# Editing a minibinder against the VapC45 PIN like domain-containing protein

The target is the bacterial VapC45 PIN like domain-containing protein.

Target sequence: MRFFFDNNLAPKLARSLHVLVEPEHEVIHLKEKFPGNTPDEVWMTGLAGELDWVIISGDVRIGKNPHEIEAWRAAGHTVFFLKPGWTNYDFWTQAYKFVKCFPEIISTAAKARSGDFFVVAGCGKIS

Starting binder sequence: SEDDMTEEEMEKEISEVLDNLLEILEKKFGKNSKIYEVLKSARKTLSAKEALKTLFDYIIKENGLN

Structure prediction before any mutation:
């Protein structure tokens, strides 16, 4: 599966996870895929033109535009929304908490249907 | 709630994460790999948090992600 991390997760975390999960999975950070300073509407629209991403994002706007959500559903995308508070962790706290819950994210994404939307709490619980 | 974790509780959680990472590293790279030995050695001498940092710094350095 292909995982897309937005700016709510650090690039170093995404790159480290990619090394640990390749070739079965890949992890791509927003800063690797899009130019610096890319507006959120631009990368969200850009992903709608691609197939089968598992999107990991803490951006509160992800659930607010029904046309973008329908485009992502049609593209086969799955969304894991990081609850507010994930961006307040220091890097090492964010890193270990995400590593702890990533196996369950992978397992959940493998069973997910296109357009499924999950919420990841700070404790790692997925709903 | 998880927001009121003590330093001891955090070290325990990170240590559990490191146990899982050691299993992954052994399976993926082998017991004789540098990446496995880096984490195994760091766990003997450092706190769980510092051992996790050591692993990530190693991965980033070895993969040209500086």
């Amino acid at each position: 599966m292909r995982f897309f991390f937005d700016n709510n997760l650090a690039p170093k975390l995404a790159r480290s996870l990619h090394v640990l999960v390749e070739p079965e999975h890949e992890v791509i950070h927003l800063k690797e895929k899009f130019p610096g300073n890319t507006p959120d509407e631009v990368w969200m629209t850009g992903l709608a033109g691609e197939l089968d991403w598992v999107i990991i994002s803490g951006d509160v706007r992800i659930g607010k535009n029904p046309h973008e959500i329908e485009a992502w559903r049609a593209a086969g995308h799955t969304v894991f929304f990081l609850k507010p508070g994930w961006t307040n962790y220091d890097f090492w706290t964010q890193a270990y908490k995400f590593v702890k819950c990533f196996p369950e994210i992978i397992s959940t994404a493998a069973k997910a249907r296109s357009g499924d939307f999950f919420v990841v709490a700070g404790c790692g619980k997925i709903s | 709630s998880e927001d009121d974790m003590t330093e001891e509780e955090m070290e325990k959680e990170i240590s559990e994460v490191l146990d899982n990472l050691l299993e992954i590293l052994e399976k993926k790279f082998g017991k004789n790999s540098k990446i496995y030995e880096v984490l195994k050695s760091a766990r003997k001498t450092l706190s769980a948090k510092e051992a996790l940092k050591t692993l990530f710094d190693y991965i980033i350095k070895e993969n040209g992600l500086n």

Every structure and outcome here is a prediction drawn from a modeled interface, not a measurement.

## Candidate 1: Leu21 to Phe, Lys28 to Met

In the binder's first helix, Leu21 rests on target Val99, while Lys28 touches target Leu20 and hydrogen-bonds to the backbone of target Glu22. The candidate falls far behind the start in the prediction. It has no reliable binding arrangement, perhaps because the ring adds bulk or because methionine's side chain cannot donate that hydrogen bond.

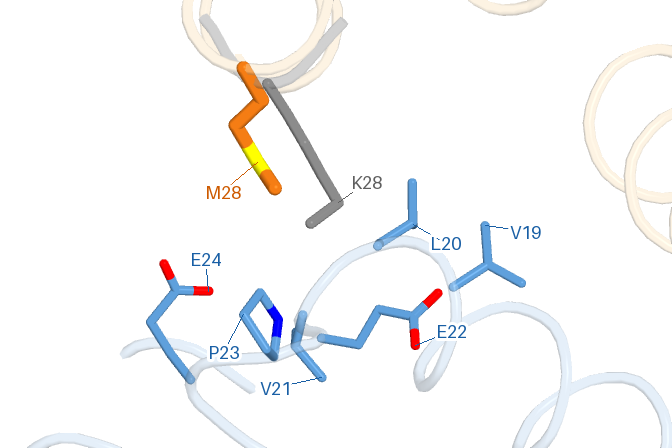
Lys28 to Met, overlaid on the earlier pose near target Leu20 and Glu22, with the old side chain gray, the new one orange and target residues blue. Here and below, any dashes link polar atoms that lie close in one sampled model; the description keeps to bonds found in a majority of the models.

## Candidate 2: Ile24 to Met, Lys49 to Arg, Leu52 to Glu

Binder Ile24 grazes target Leu20. In the binder's third helix, Lys49 forms a salt bridge with target Asp90 and touches target Trp92, and Leu52 meets target Tyr96. This candidate outperforms the start in silico, and all three edits carry forward.

Met24 now lies against target Leu20, Arg49 hydrogen-bonds to target Thr93, and Glu52 spans target Trp92 and Tyr96. Binder Lys28 also gains a salt bridge with target Glu24. These gains probably outweigh the lost contacts, though no single edit can take the credit.

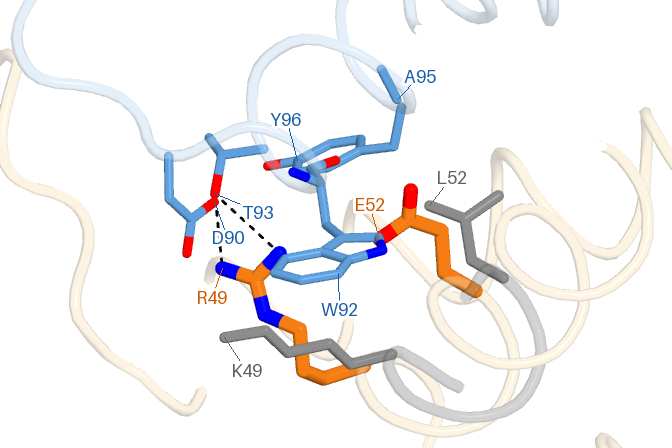
Leu52 to Glu and Lys49 to Arg, beside target Asp90, Trp92, Thr93 and Tyr96.

## Candidate 3: Leu25 to Ala, Lys53 to Leu, Phe56 to Pro

Binder Leu25 brushes target Leu20, Lys53 leans on target Trp92, and Phe56 nestles among target Ser16, Leu20, Trp92, Ala95 and Val99. In silico, the result greatly underperforms the best design so far. No dependable complex emerges. Proline is the likeliest cause, since it removes a well-surrounded ring and tends to break helices.

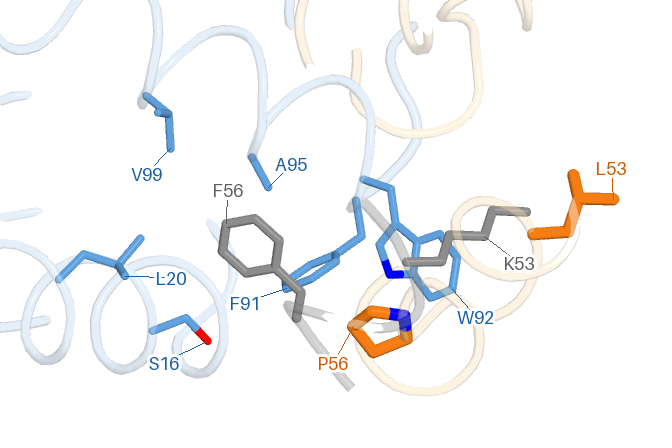
Phe56 to Pro and Lys53 to Leu, overlaid on the earlier pose near target Leu20 and Trp92.

## Candidate 4: Glu52 to Lys

Binder Glu52 lies against target Trp92 and Tyr96. Reversing its charge puts the candidate far behind in the prediction, with its placement uncertain. A long, positive side chain may be unwelcome beside a target helix that carries Lys97 and Lys100.

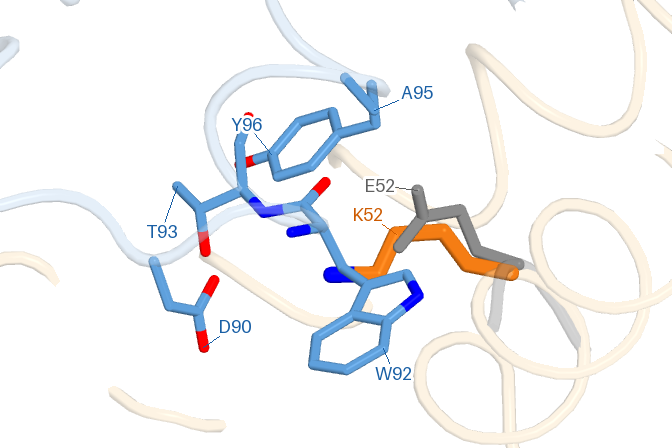
Glu52 to Lys, overlaid on the earlier pose near target Trp92 and Tyr96.

## Candidate 5: Glu13 to Asp, Leu21 to Ile, Ile60 to Met

Glu13, in the binder's first helix, hydrogen-bonds to target Tyr96 and forms salt bridges with target Lys97 and Lys100. Leu21 touches target Val99, and Ile60, in the third helix, meets target Lys12 and Phe91. The prediction is about level, so the edits are not kept. Asp13 retains the bonds to target Tyr96 and Lys100, and the other two keep their partners, suggesting that similar chemistry is tolerated.

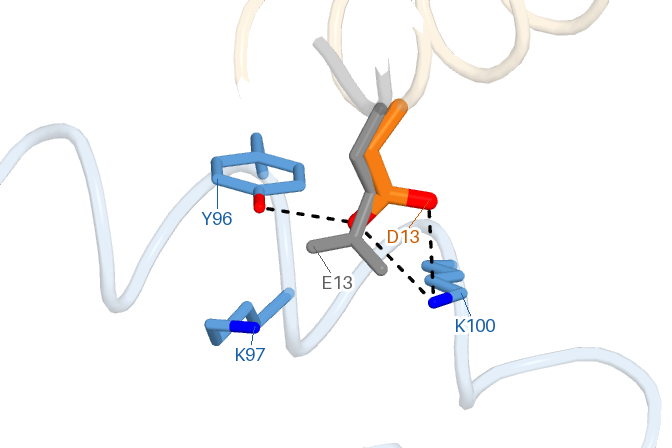
Glu13 to Asp, beside target Tyr96, Lys97 and Lys100.

## Candidate 6: Val17 to Trp, Lys53 to Met

Val17, in the binder's first helix, sits against target Val99 and Lys100, and Lys53 against target Trp92. The pair underperforms in silico. Met53 keeps its partner and Trp17 adds target Tyr96, but binder Glu13 loses its bridge to target Lys100 and binder Leu21 leaves target Val99. The large ring may displace its neighbors.

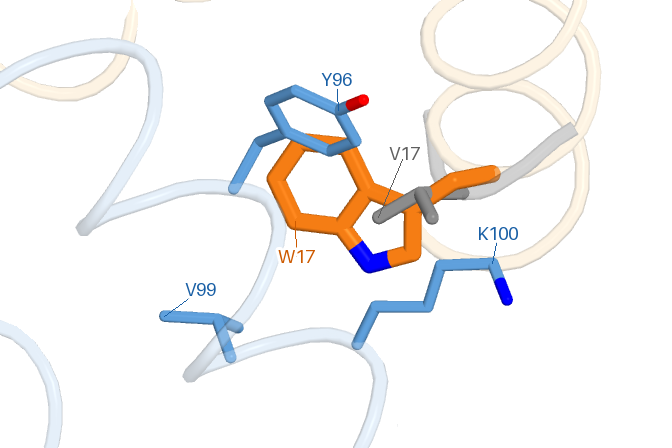
Val17 to Trp, beside target Tyr96, Val99 and Lys100.

## Candidate 7: Leu21 to Phe, Glu52 to Ala, Leu65 to Ile

Binder Leu21 contacts target Val99, Glu52 contacts target Trp92 and Tyr96, and Leu65, in the terminal loop, contacts target Arg15. This combination comes out behind in the prediction. Phe21 adds target Leu20 and Ile65 adds target Lys12, but Ala52 makes no lasting contact, and binder Met10 and Met24 lose their packing. Those losses plausibly dominate.

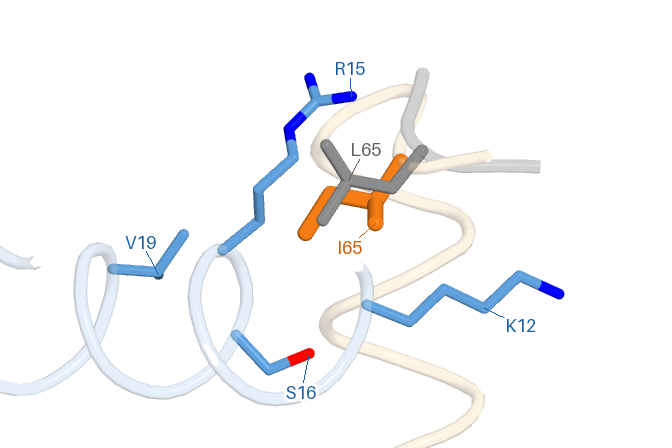
Leu65 to Ile, beside target Lys12 and Arg15.

## Candidate 8: Glu13 to Val, Glu52 to Met

Both binder glutamates touch target Tyr96, and Glu13 also pairs with target Lys97 and Lys100. With nonpolar replacements, the design underperforms by a wide margin in silico. Val13 touches only target Lys100, and Met52 only target Tyr96. Losing the hydrogen bond and salt bridges at position 13 probably contributes.

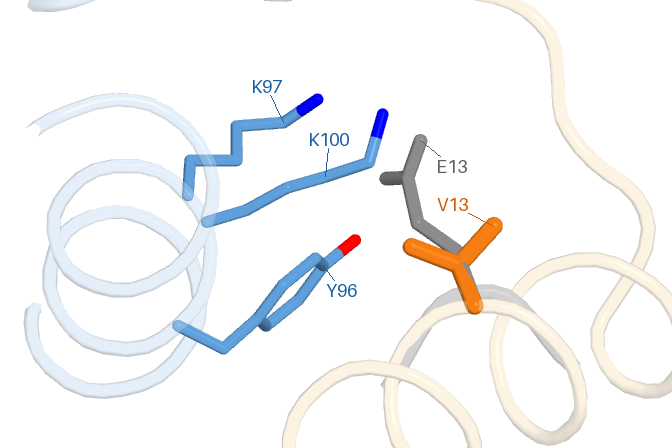
Glu13 to Val, beside target Tyr96, Lys97 and Lys100.

## Candidate 9: Ile14 to Val, Phe56 to Tyr, Leu65 to Glu

Binder Ile14 rests on target Tyr96, Phe56 sits between target Leu20 and Trp92, and Leu65 meets target Arg15. The prediction places this candidate far behind and offers no trustworthy pose. Tyrosine's hydroxyl may suit the largely nonpolar site poorly, but either other edit could be responsible.

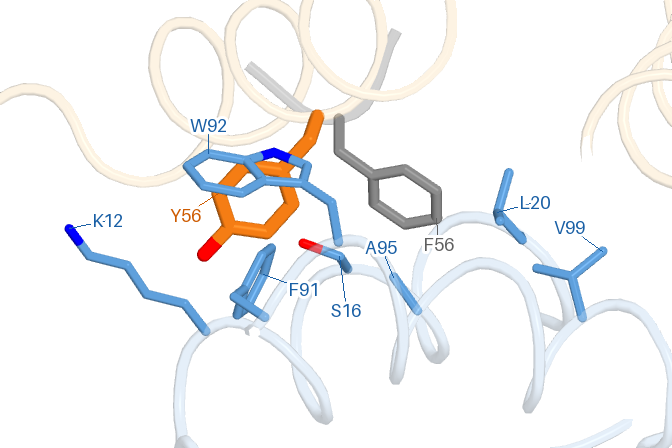
Phe56 to Tyr, overlaid on the earlier pose near target Ser16, Leu20, Trp92 and Ala95.

## Candidate 10: Ile14 to Gln, Ile60 to Arg

Binder Ile14 presses against target Tyr96, and Ile60 against target Lys12 and Phe91. These polar replacements heavily underperform in silico. Gln14 only skims its partner, and Arg60 brings a positive charge close to target Lys12. Poorer packing and repulsion likely outweigh new hydrogen bonds from binder Asn20 to the target backbone.

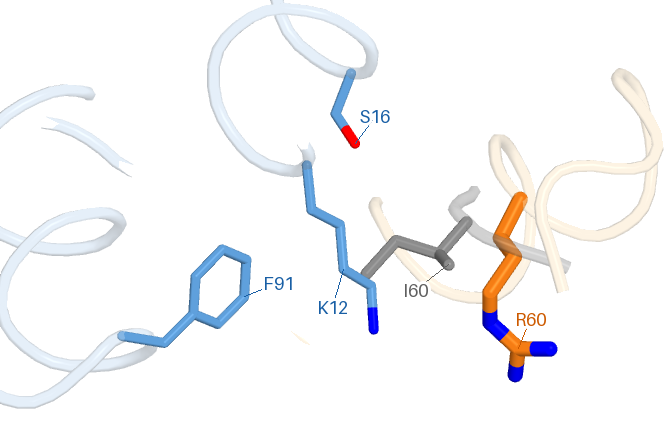
Ile60 to Arg, beside target Lys12, Ser16 and Phe91.

## Candidate 11: Glu13 to Arg

Binder Glu13 bonds with target Tyr96, Lys97 and Lys100. This edit alone leaves the design far behind in the prediction. Arg13 loses those bonds and sits near the like charge of target Lys100, which strongly suggests that this position needs an acid.

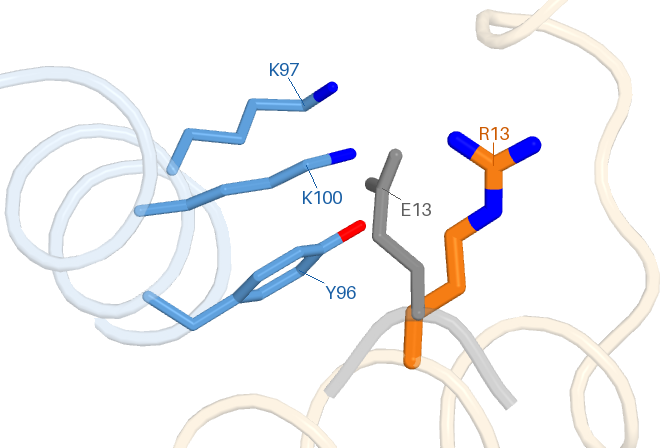
Glu13 to Arg, beside target Tyr96, Lys97 and Lys100.

## Candidate 12: Glu13 to Asp, Leu65 to Ile

Binder Glu13 engages target Tyr96, Lys97 and Lys100, while Leu65 touches target Arg15. The candidate comes out ahead in the prediction and becomes the best design so far, keeping both edits.

Asp13 holds the bonds to target Tyr96 and Lys100, and Ile65 reaches both target Lys12 and Arg15. Broader contact with the nonpolar stems of those last two side chains may help. Neither edit is tested alone, and each appears earlier in a combination that brings no gain, so companion edits can mask a useful change.

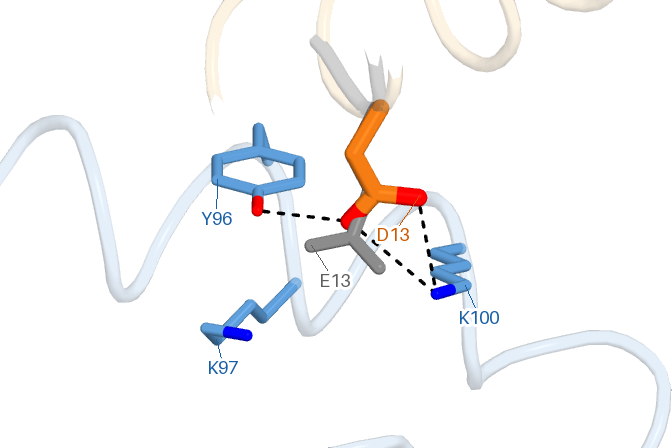
Glu13 to Asp, beside target Tyr96, Lys97 and Lys100.

## Candidate 13: Lys28 to Asp, Phe29 to Ala, Glu52 to Asp

Binder Lys28 bonds to the target's Glu22 backbone and Glu24 side chain, Phe29 grazes target Val19, and Glu52 meets target Trp92 and Tyr96. The trio underperforms severely in silico, and the binder cannot be placed with confidence. Repulsion between Asp28 and the target's acidic loop is one plausible cause.

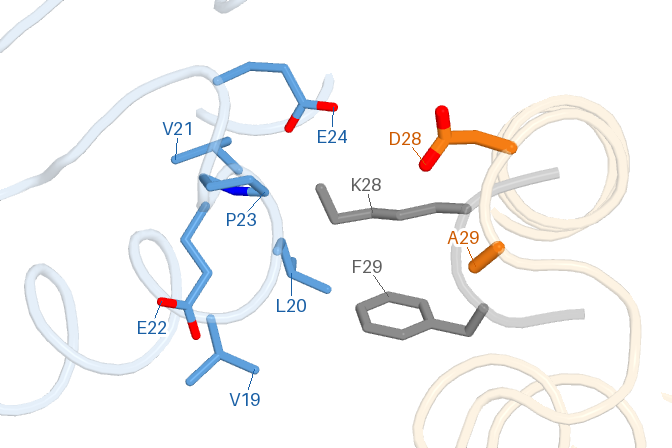
Lys28 to Asp and Phe29 to Ala, overlaid on the earlier pose near target Val19, Glu22 and Glu24.

## Candidate 14: Glu52 to Asn

Binder Glu52 lies across target Trp92 and Tyr96. The asparagine version outperforms the best design so far in silico and is carried forward. Asn52 hydrogen-bonds to the backbone of target Trp92, and binder Asp57 gains a hydrogen bond and packing with the same tryptophan. The short, neutral amide probably fits because it can donate a hydrogen bond, which a charged carboxylate cannot.

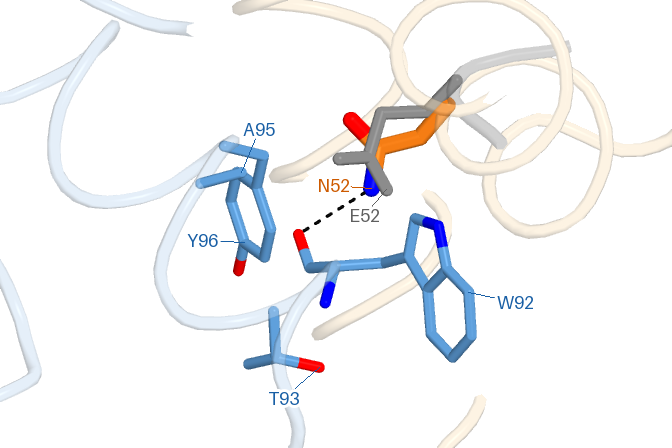
Glu52 to Asn, beside target Trp92, Ala95 and Tyr96.

## Candidate 15: Ile59 to Ala, Ile65 to Glu, Asn66 to Ala

Binder Ile59 covers target Ser16, Val19 and Leu20. Ile65 rests on target Lys12 and Arg15, which Asn66 only brushes. The changes land far behind in the prediction. Ala59 retains only target Ser16, and neither new loop residue holds a contact. Lost nonpolar packing is the likely cost, and glutamate finds no salt bridge to replace it.

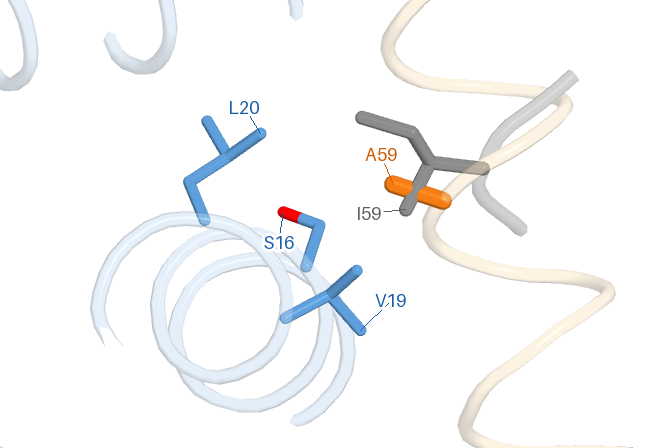
Ile59 to Ala, beside target Ser16, Val19 and Leu20.

## Candidate 16: Met5 to Leu, Leu21 to Lys, Arg49 to Trp

Binder Met5 grazes target Tyr96, Leu21 touches target Val99, and Arg49 now only skims target Thr93. In silico, the candidate underperforms. Leu5 and Lys21 keep the old contacts, and Trp49 lies on target Trp92 and Thr93, while binder Asp57 loses its hydrogen bond. Placing a charge against the nonpolar target Val99 may hurt, but the contacts do not settle the cause.

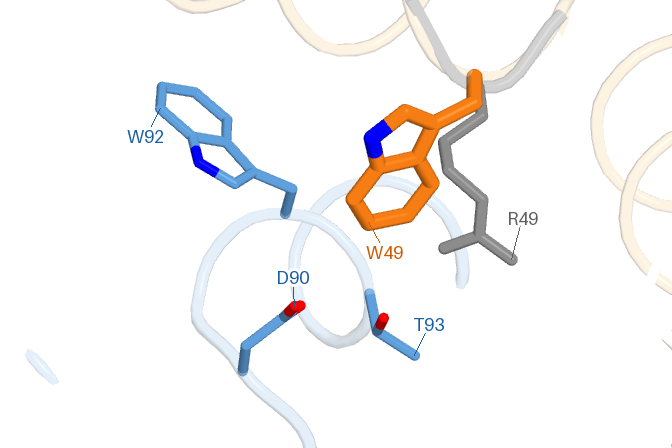
Arg49 to Trp, beside target Asp90, Trp92 and Thr93.

## Candidate 17: Leu21 to Met, Ile60 to Trp, Asn66 to Tyr

Binder Leu21 meets target Val99, Ile60 meets target Phe91, and Asn66 lightly touches target Lys12 and Arg15. This set comes out behind in the prediction. Met21 adds target Leu20, Trp60 adds target Lys12, Trp92 and a hydrogen bond to Ser16, and Tyr66 stays peripheral. However, binder Phe56 leaves target Leu20 and binder Asp57 leaves target Trp92, so the extra bulk may disturb the existing fit.

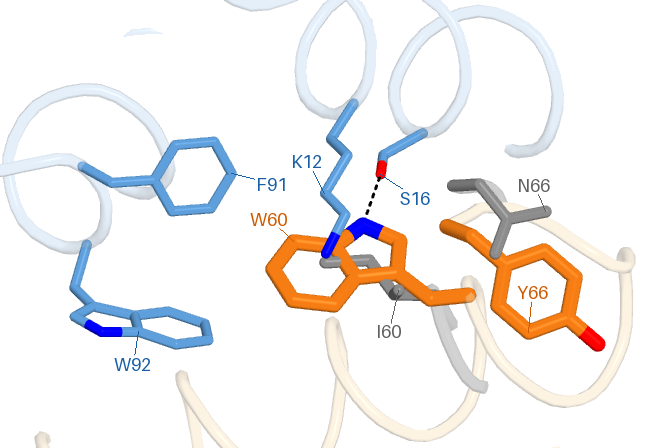
Ile60 to Trp and Asn66 to Tyr, with target Lys12, Ser16, Phe91 and Trp92.

## Candidate 18: Lys34 to Tyr, Ile60 to Met, Asn66 to Gln

Lys34, in the binder's second helix, has no stable target partner. Ile60 touches target Phe91, and Asn66 brushes target Lys12 and Arg15. The candidate roughly ties in silico and is set aside. Met60 keeps its partner and adds target Lys12, while Tyr34 and Gln66 probably engage too little to matter.

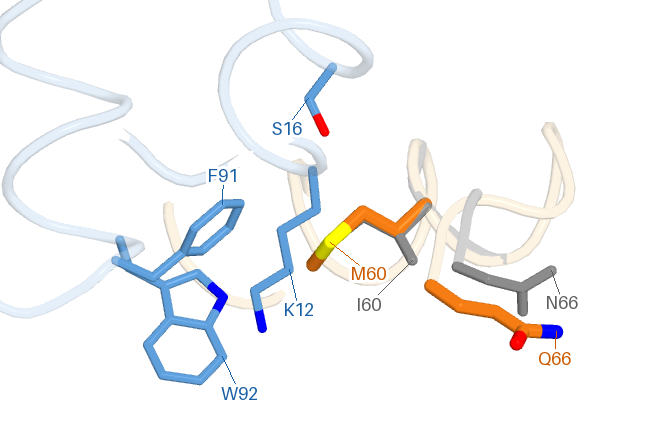
Ile60 to Met and Asn66 to Gln, with target Lys12 and Phe91.

## Candidate 19: Asp57 to Ser

Binder Asp57 lies against target Trp92 and hydrogen-bonds to it. The prediction is essentially unchanged, so Asp57 stays. Ser57 hardly reaches the tryptophan, while binder Phe56 gains contact with target Trp92 and Val99. Either the hydrogen bond contributes little or this packing compensates.

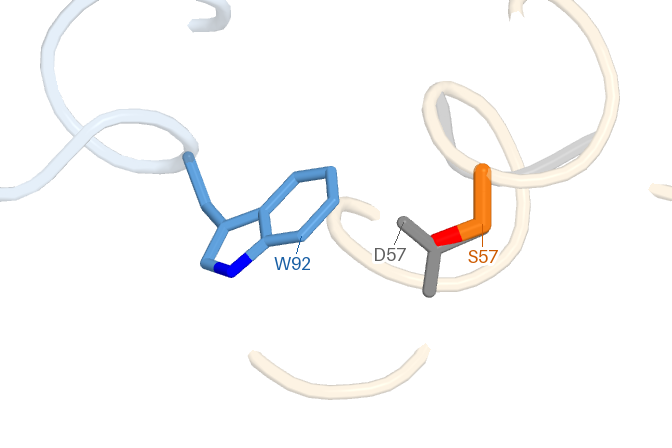
Asp57 to Ser, beside target Trp92.

## The final design

Candidate 14 is the best overall and comes out far ahead of the start in the prediction, with a confidently modeled interface. It carries Glu13 to Asp, Ile24 to Met, Lys49 to Arg, Leu52 to Asn and Leu65 to Ile.

Final sequence: SEDDMTEEEMEKDISEVLDNLLEMLEKKFGKNSKIYEVLKSARKTLSAREANKTLFDYIIKENGIN

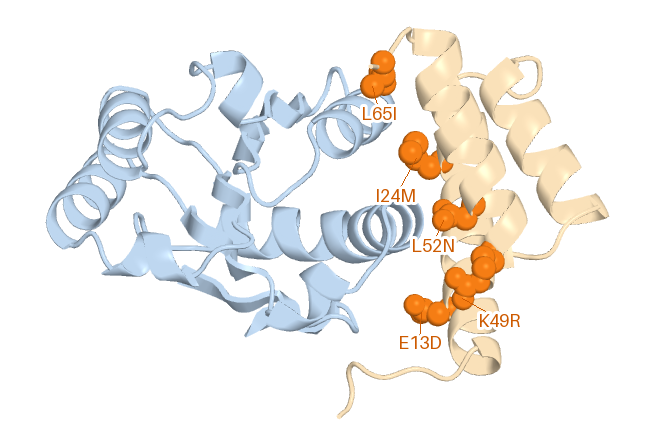
The final complex, with the target pale blue, the binder pale orange and side chains that differ from the start as orange spheres.

## What this target wants from a binder

The predictions favor a nonpolar center with matched charges around it. On the binder's first helix, Met10, Ile14, Val17 and Leu21 cover the patch around target Tyr96 and Val99. On the third, Phe56 and Ile59 cover target Ser16 and Leu20, and isoleucine or methionine at 60 meets target Phe91. Binder Ile65 extends the packing to target Lys12 and Arg15.

The favored polar residues are an acid at binder position 13, facing target Tyr96 and Lys100, lysine at 28, facing target Glu22 and Glu24, and asparagine at 52, bonding to the backbone of target Trp92.

Single edits argue most clearly against arginine at 13 and lysine at 52. With less certainty, combined edits argue against an acid at 28 or 65, arginine at 60, tryptophan at 17 or 60, replacing Phe56 and shrinking Ile59. Added contacts often fail to improve predicted binding when established ones are lost along the way.